# Design review: a nanobody against a NIPSNAP domain-containing protein

The target is a NIPSNAP domain-containing protein from Chloroflexota; the sequence shown may be only one domain of it. The binder is a nanobody, numbered sequentially along its chain.

Target sequence: MFLIRRSFKIQQGKAREAAEIITQIGRGYESLDQRRPVRVYLSGTTVPGPADTVYMEWTEEALMSAYREGNEAPDWLLDLFGKLEKIQISTEIEFFEMYSGQ

Starting nanobody: QVQLVESGGGSVQAGGSLRLSCAASGSISSLDAMGWFRQAPGKEREGVAALYVSNGPPYYADSVKGRFTVSLDNAKNTVYLQMNSLKPEDTALYYCAATRNPDLAGFDKKRVNYWGQGTQVTVSA

Predicted starting complex, target first:
Amino acid sequence: MFLIRRSFKIQQGKAREAAEIITQIGRGYESLDQRRPVRVYLSGTTVPGPADTVYMEWTEEALMSAYREGNEAPDWLLDLFGKLEKIQISTEIEFFEMYSGQ
Amino acid sequence: QVQLVESGGGSVQAGGSLRLSCAASGSISSLDAMGWFRQAPGKEREGVAALYVSNGPPYYADSVKGRFTVSLDNAKNTVYLQMNSLKPEDTALYYCAATRNPDLAGFDKKRVNYWGQGTQVTVSA
Repeated sequence: MFLIRRSFKIQQGKAREAAEIITQIGRGYESLDQRRPVRVYLSGTTVPGPADTVYMEWTEEALMSAYREGNEAPDWLLDLFGKLEKIQISTEIEFFEMYSGQ
Repeated sequence: QVQLVESGGGSVQAGGSLRLSCAASGSISSLDAMGWFRQAPGKEREGVAALYVSNGPPYYADSVKGRFTVSLDNAKNTVYLQMNSLKPEDTALYYCAATRNPDLAGFDKKRVNYWGQGTQVTVSA
């Protein structure tokens, strides 16, 4: 089991707007059965952490590129990414193997 | 804005190798992925390979798996496509491509923000 974390650096003051869009994107992927349940996190406002940063996390049983064939997005999901792009500075992806202690 | 400049195309006999390079300049810190498309005469432009700029599993089209390798030199902001065991059906115009769009499927040409001008690869029997 793997944890995937996508982090988004957002324009100053726009993190909550981005989190709303990113949440809608996550629900979209779930509805298309293209991702397991998504969680969205903020930091740097009400809790310590990097300001203007939003995180999206989910789990997968196999490591596959998000750019793989068969992971296509319909136009309404593309529109959400279009809105995010206007306030997104950059994005990164990280992959973790979930440790079992075996 | 990002500019992409390809190089390394040319002619080679079947079974040969070529290495394509694509140098990126401009606002490159905003990119999520870079990769390669190709377009053979009379065919649609198709994804060949893609790599996360930061880190992650590469994507390869089934027709090139095991023969092509995509790699990135972060110090030079340059993505490479090592093409081995070339076949005549690999003949195409090869385009470097880059996207800011996260996690979007199929290294879809609709998601590409920046294109290079293309470099010709010709593989003779």

Every structure here is a prediction, and each verdict on binding is computed from scores of the modelled interface, not measured.

The modelled site combines a helical face (Y29, L78, F81, E85), a strand edge (R6, I89 to I93, F95) and loops around S65 to A73 and Q88. Nonpolar patches lie beside two charges, positive R6 and negative E85. In the starting model, the nanobody's D32 and D103 pair with R6, its R100 pairs with E85, and its Y52 and P57 cover F95. Most remaining contacts come from CDR3, residues 99 to 113.

## 1. P102→G

This swap sat in CDR3, where the binder's P102 rested against the target's R6, F8 and F81.

The variant scored above the starting design and became the current lead. G102 itself made only faint contact with R6 and Y67, but the pose shifted: R100 gained a hydrogen bond to the backbone of E85, and N101 gained one to E85. Glycine's small size and flexibility probably let the loop resettle.

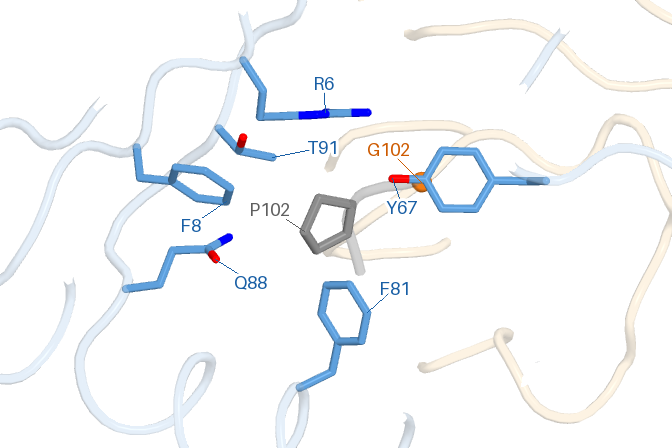
Close-up of P102→G with target residues R6, F8, Y67, F81, Q88 and T91; the old side chain is gray, the new one orange and the target blue. Only one of the repeated predictions is pictured each time, with dashes for its possible hydrogen bonds; a bond that most other predictions lack is treated as absent in the text.

## 2. S29→T and N101→G

In CDR1, S29 grazed the target's I89 and S90. In CDR3, N101 lay against F81 and hydrogen-bonded to E85 and Q88.

Together the swaps scored far below the current lead, which stayed in place. The model gave no reliable placement, so no new contacts can be described. Glycine has no side chain to replace asparagine's hydrogen bonds, a likely part of the loss, though S29→T was changed too.

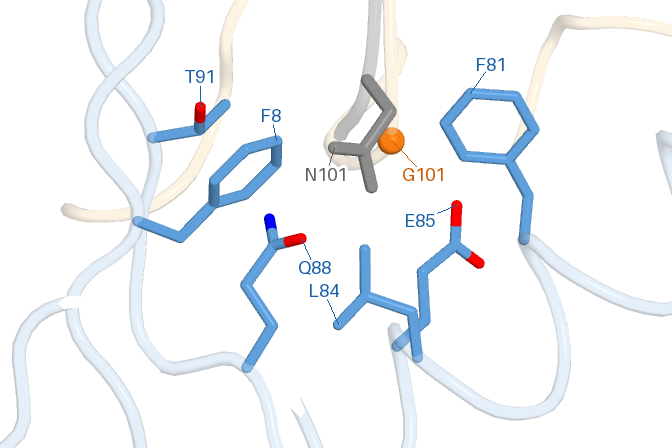
Close-up of N101→G, laid onto the earlier design's pose, with target residues F8, F81, L84, E85, Q88 and T91.

## 3. A33→L, G102→F, L104→G and D108→F

In the current lead, A33 (CDR1) and L104 (CDR3) had no steady target contact, while G102 and D108 only brushed the target, at R6 and Y67 and at A73 respectively.

The variant scored level with the current lead and was not carried forward. F102 met A66 and its backbone hydrogen-bonded to R6; the backbone of G104 reached R68 and N71; F108 lay against Y67. L33 still touched nothing steadily. Meanwhile N101 lost its bond to E85 and D103 its bond to S65, so gains and losses may have cancelled.

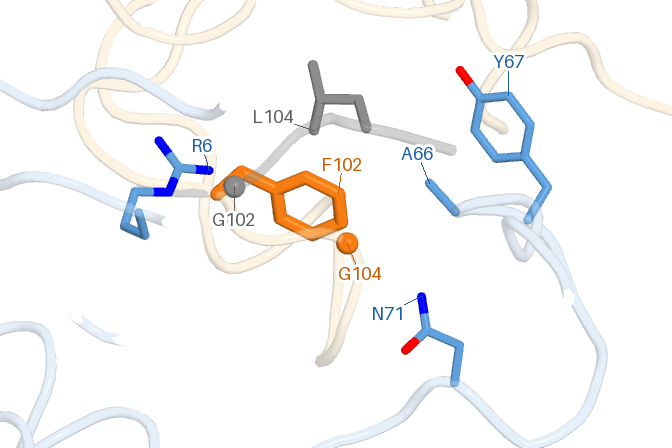
Close-up of G102→F and L104→G with target residues R6, A66, Y67 and N71.

## 4. D32→Y

D32, in CDR1, formed a salt bridge with the target's R6 and touched T91. This was the only swap.

It is predicted to impair binding severely, and the current lead stood. The new pose was too uncertain to read. Tyrosine carries no negative charge to pair with R6, which may explain the drop in this background.

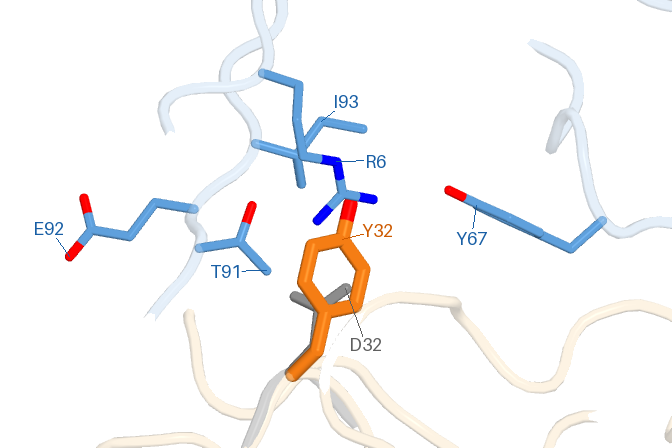
Close-up of D32→Y, laid onto the earlier design's pose, with target residues R6, Y67, T91, E92 and I93.

## 5. S29→Q, Y52→H, G102→Y and A105→D

S29 grazed I89 and S90, and Y52 in CDR2 covered I93 and F95. In CDR3, G102 brushed R6 and Y67, while A105 lightly touched S65, Y67 and R68.

This variant scored far below the current lead, which was kept. Its interface could not be placed with confidence. Histidine offers less nonpolar surface than tyrosine to I93 and F95, one plausible cost among four that cannot be separated.

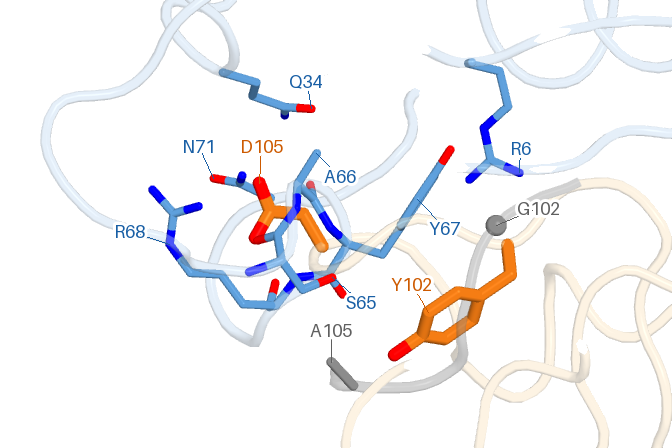
Close-up of G102→Y and A105→D, laid onto the earlier design's pose, with target residues R6, Q34, S65, A66, Y67, R68 and N71.

## 6. R100→H, G102→Y, D103→I and G106→H

All four lie in CDR3. R100 touched E85 and hydrogen-bonded to the backbone of E85 and Q88; G102 brushed R6 and Y67; D103 hydrogen-bonded to S65 and touched Y67; G106 shared a backbone-to-backbone hydrogen bond with Y67.

The set is predicted to impair binding by a wide margin, leaving the current lead unchanged. No dependable new contacts emerged. Isoleucine cannot replace the aspartate's side-chain hydrogen bond to S65, but the swaps' effects remain tangled.

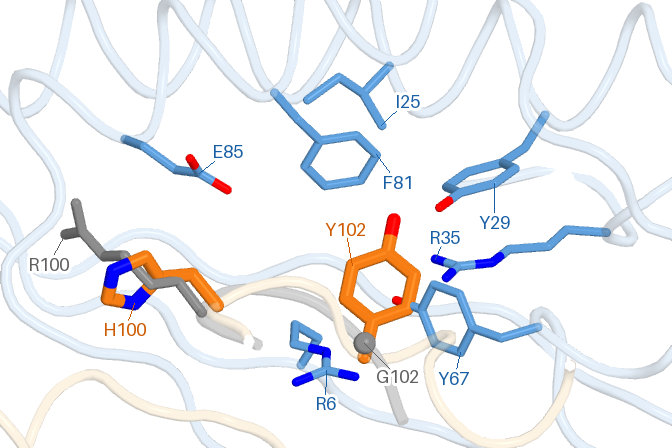
Close-up of R100→H and G102→Y, laid onto the earlier design's pose, with target residues R6, I25, Y29, R35, Y67, F81 and E85.

## 7. N101→Y, D103→L, G106→F and R111→Y

N101 touched F81 and bonded to E85 and Q88. D103 bonded to S65, G106 met Y67 backbone to backbone, and R111 touched Y67 while hydrogen-bonding to the backbone of N71.

Against the current lead, this variant scored far below and was dropped. The predicted placement was again unreliable. The swaps replaced polar or charged groups and a glycine with bulkier, largely nonpolar side chains, which may have cost hydrogen bonds and crowded the loop.

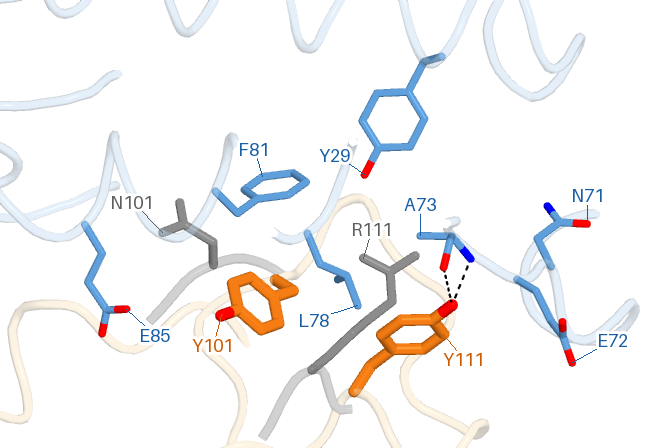
Close-up of N101→Y and R111→Y with target residues Y29, N71, E72, A73, L78, F81 and E85.

## 8. D32→E, A105→I, V112→I and N113→D

D32 paired with R6, and A105 made light contact with S65, Y67 and R68. V112 had no steady target contact, while N113, near the end of CDR3, hydrogen-bonded to E85.

The variant scored far below the current lead, which remained. Its contacts could not be resolved. D113 would put a negative charge near the target's negative E85, so repulsion is a reasonable suspicion, though not an isolated cause.

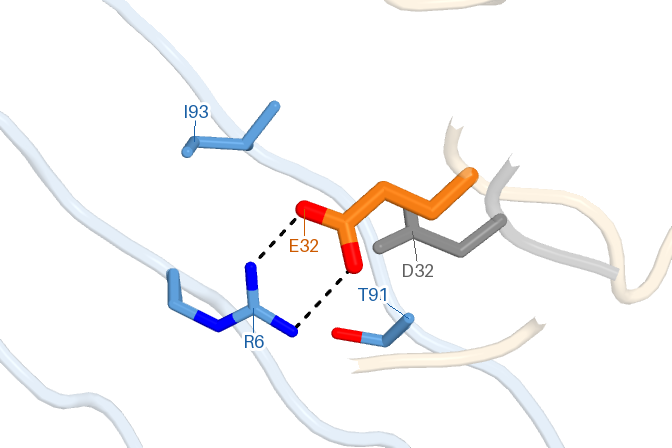
Close-up of D32→E with target residues R6, T91 and I93.

## 9. Y52→E, N101→R, A105→M and R111→F

Y52 covered I93 and F95; N101 touched F81 and bonded to E85 and Q88; A105 made light contact with S65, Y67 and R68; R111 touched Y67 and bonded to the backbone of N71.

This combination is predicted to impair binding strongly, so the current lead held. Here the new contacts could be read: E52 paired with R6, R101 with E85, M105 met Y29, Q34 and N71, and F111 met L78 and F81. D103 lost its bond to S65 and E52 no longer covered F95, but contacts this plentiful do not explain so large a drop.

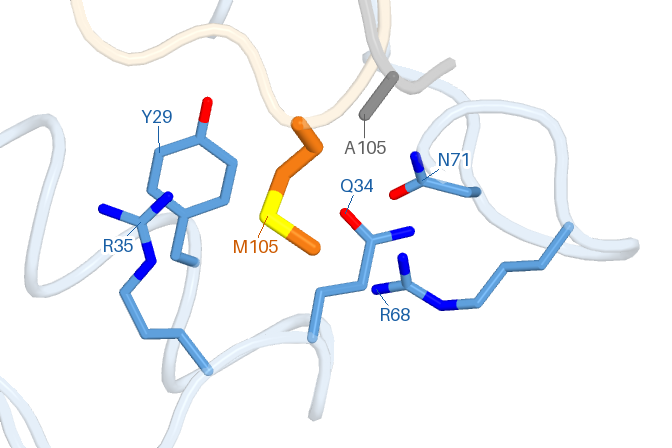
Close-up of A105→M, with the old binder laid onto the new pose, and target residues Y29, Q34, R35, R68 and N71.

## 10. N101→R and G102→S

These neighbors sit in CDR3. N101 touched F81 and hydrogen-bonded to E85 and Q88; G102 only brushed R6 and Y67.

The pair scored below the current lead, a plain loss rather than a collapse, and was not adopted. R101 formed a salt bridge with E85, and S102 touched R6, F8 and T91. The shifted pose lost D103's bond to S65 and the contact between Y59 and S65. Arginine's charge suits E85, but the asparagine's bond to Q88 was gone, perhaps part of the cost.

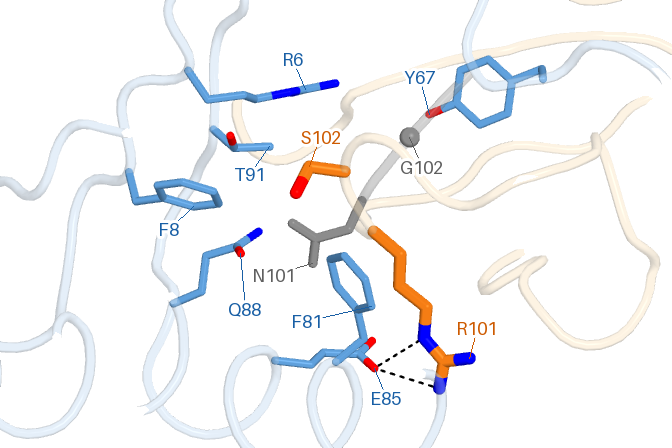
Close-up of N101→R and G102→S with target residues R6, F8, Y67, F81, E85, Q88 and T91.

## 11. S29→T and N113→D

S29 grazed I89 and S90, while N113 hydrogen-bonded to E85.

The double swap scored far below the current lead, which was retained. No clear set of contacts came out of the model. A second acidic group beside E85 could well be repelled, although the threonine's share is unknown.

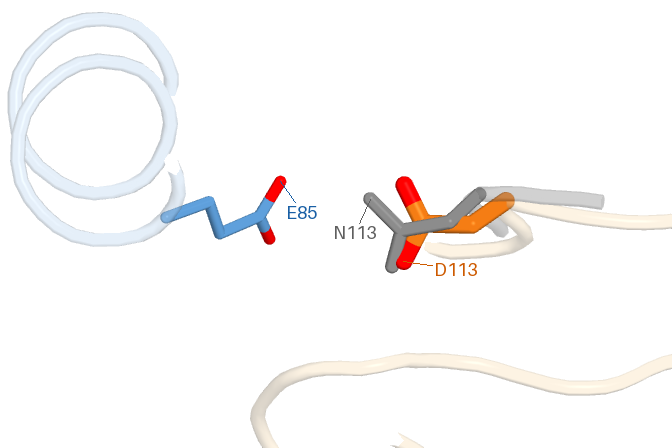
Close-up of N113→D with target residue E85.

## 12. R100→Y

Changed alone, R100 in CDR3 had lain against E85, with its side chain hydrogen-bonded to the backbone of E85 and Q88 and its own backbone bonded to Q88.

The swap is predicted to impair binding greatly, and the current lead was unchanged. The placement was not dependable enough to list replacements. Tyrosine lacks arginine's positive charge, which suits the acidic E85, so losing that match is the likeliest reason.

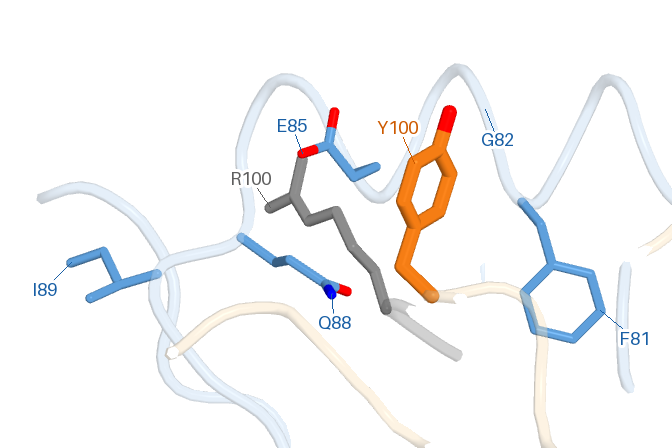
Close-up of R100→Y with target residues F81, G82, E85, Q88 and I89.

## 13. D32→E and G106→D

D32 paired with R6 and touched T91; G106 shared a backbone-to-backbone hydrogen bond with Y67.

Together they scored far below the current lead, which carried on. The pose was unclear. Glutamate keeps the negative charge but is longer, and aspartate adds bulk and charge at a glycine; either could have disturbed the fit.

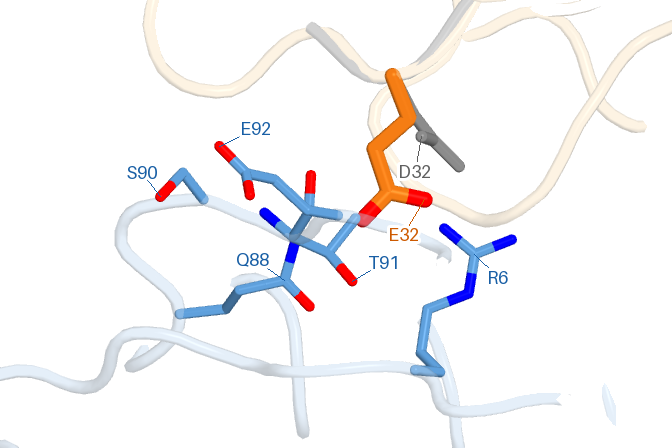
Close-up of D32→E, laid onto the earlier design's pose, with target residues R6, Q88, S90, T91 and E92.

## 14. S29→G and D103→M

S29 grazed I89 and S90. D103 hydrogen-bonded to S65 and touched Y67.

This variant also fell far below the current lead and was set aside. Its new contacts could not be trusted. Methionine cannot replace aspartate's side-chain hydrogen bond to S65, a probable cost, but S29→G was not tested separately.

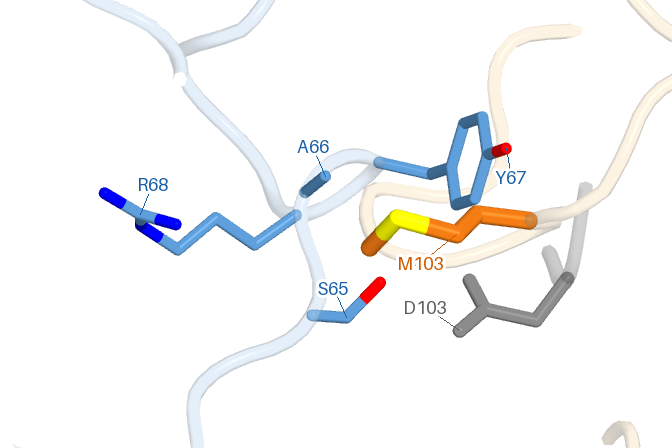
Close-up of D103→M, laid onto the earlier design's pose, with target residues S65, A66, Y67 and R68.

## 15. G102→F and G106→I

Both swaps replaced CDR3 glycines: G102 brushed R6 and Y67, and G106 met Y67 backbone to backbone.

The pair is predicted to improve binding and became the current lead. F102 touched A66 and its backbone bonded to R6, while I106 met Y29, E72, A73 and L77. D103 exchanged its bond to S65 for one to Y29. The added nonpolar surface probably helped, though the two swaps cannot be credited separately.

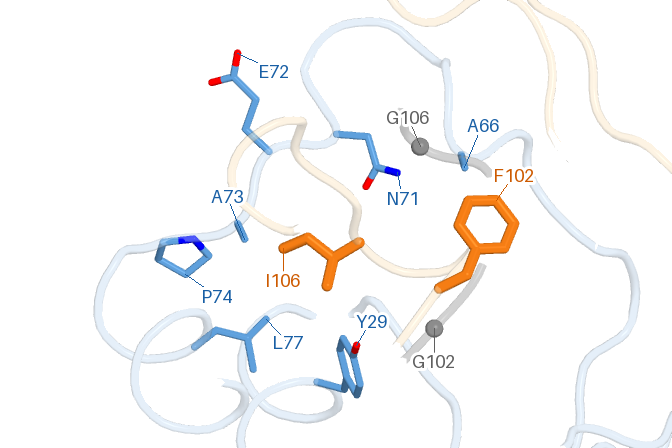
Close-up of G102→F and G106→I, with the old binder laid onto the new pose, and target residues Y29, A66, N71, E72, A73, P74 and L77.

## 16. D32→Y, Y59→Q, A105→V and I106→R

D32 paired with R6 and touched T91; Y59 in CDR2 lightly touched L63, Y67 and F95; A105 met Q34, with its backbone bonded to R68; I106 touched Y29, E72, A73 and L77.

The variant scored above the current lead and replaced it. Y32 hydrogen-bonded to R6 and covered R6, T91, E92 and I93. Q59 bonded to S65 and the backbone of A66, R106 lay against Y67, and V105 made light contact. R100 regained its salt bridge with E85. Y32's broad aromatic surface may compensate for the lost charge here, whereas the same swap alone failed in the earlier background.

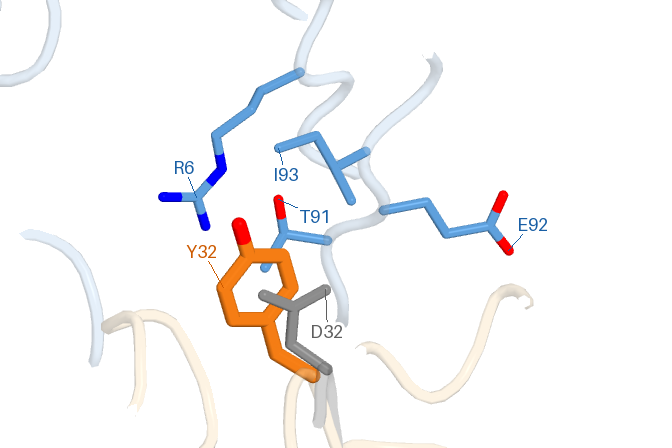
Close-up of D32→Y with target residues R6, T91, E92 and I93.

## The final design

The last variant was the best overall and scored far above the start. It differs by D32→Y, Y59→Q, P102→F, A105→V and G106→R.

Final nanobody: QVQLVESGGGSVQAGGSLRLSCAASGSISSLYAMGWFRQAPGKEREGVAALYVSNGPPQYADSVKGRFTVSLDNAKNTVYLQMNSLKPEDTALYYCAATRNFDLVRFDKKRVNYWGQGTQVTVSA

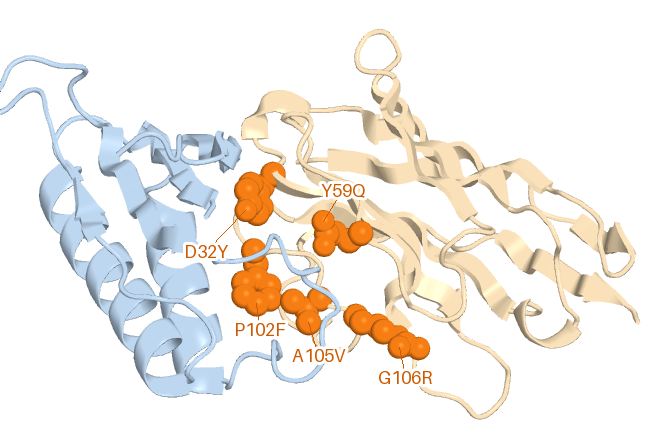
The whole final complex, with the target pale blue, the binder pale orange and the side chains that differ from the start shown as orange spheres.

## What this target wants from a binder

The predictions favor R100 opposite E85: it was the clearest single-position test, and tyrosine there cost a great deal. They also favor N101, whose side chain bonds to Q88 and the backbone of F81 in the final model; glycine, tyrosine and arginine appeared only in variants that lost ground. N113 is best left neutral beside E85, since both sets containing aspartate fell sharply.

Across from R6, position 32 depends on its surroundings. Aspartate served the earlier leads and tyrosine the final one, while glutamate appeared only in losing sets. In CDR2, Y52 suits the nonpolar I93 and F95, and a polar Q59 suits S65 and A66.

Position 102 accepted glycine, then phenylalanine, which meets A73, L78 and F81 in the final model; tyrosine and serine came only with losses. Position 106 accepted isoleucine and then arginine, but not histidine, phenylalanine or aspartate in the sets tried. D103 is worth keeping, because every set with a nonpolar replacement fell far behind.

Most of these lessons come from swaps made together, so they are leanings, not rules. The safest reading is to match the charge at E85, keep the polar contacts around Q88, cover the nonpolar patches, and retest any CDR1 change whenever CDR3 changes.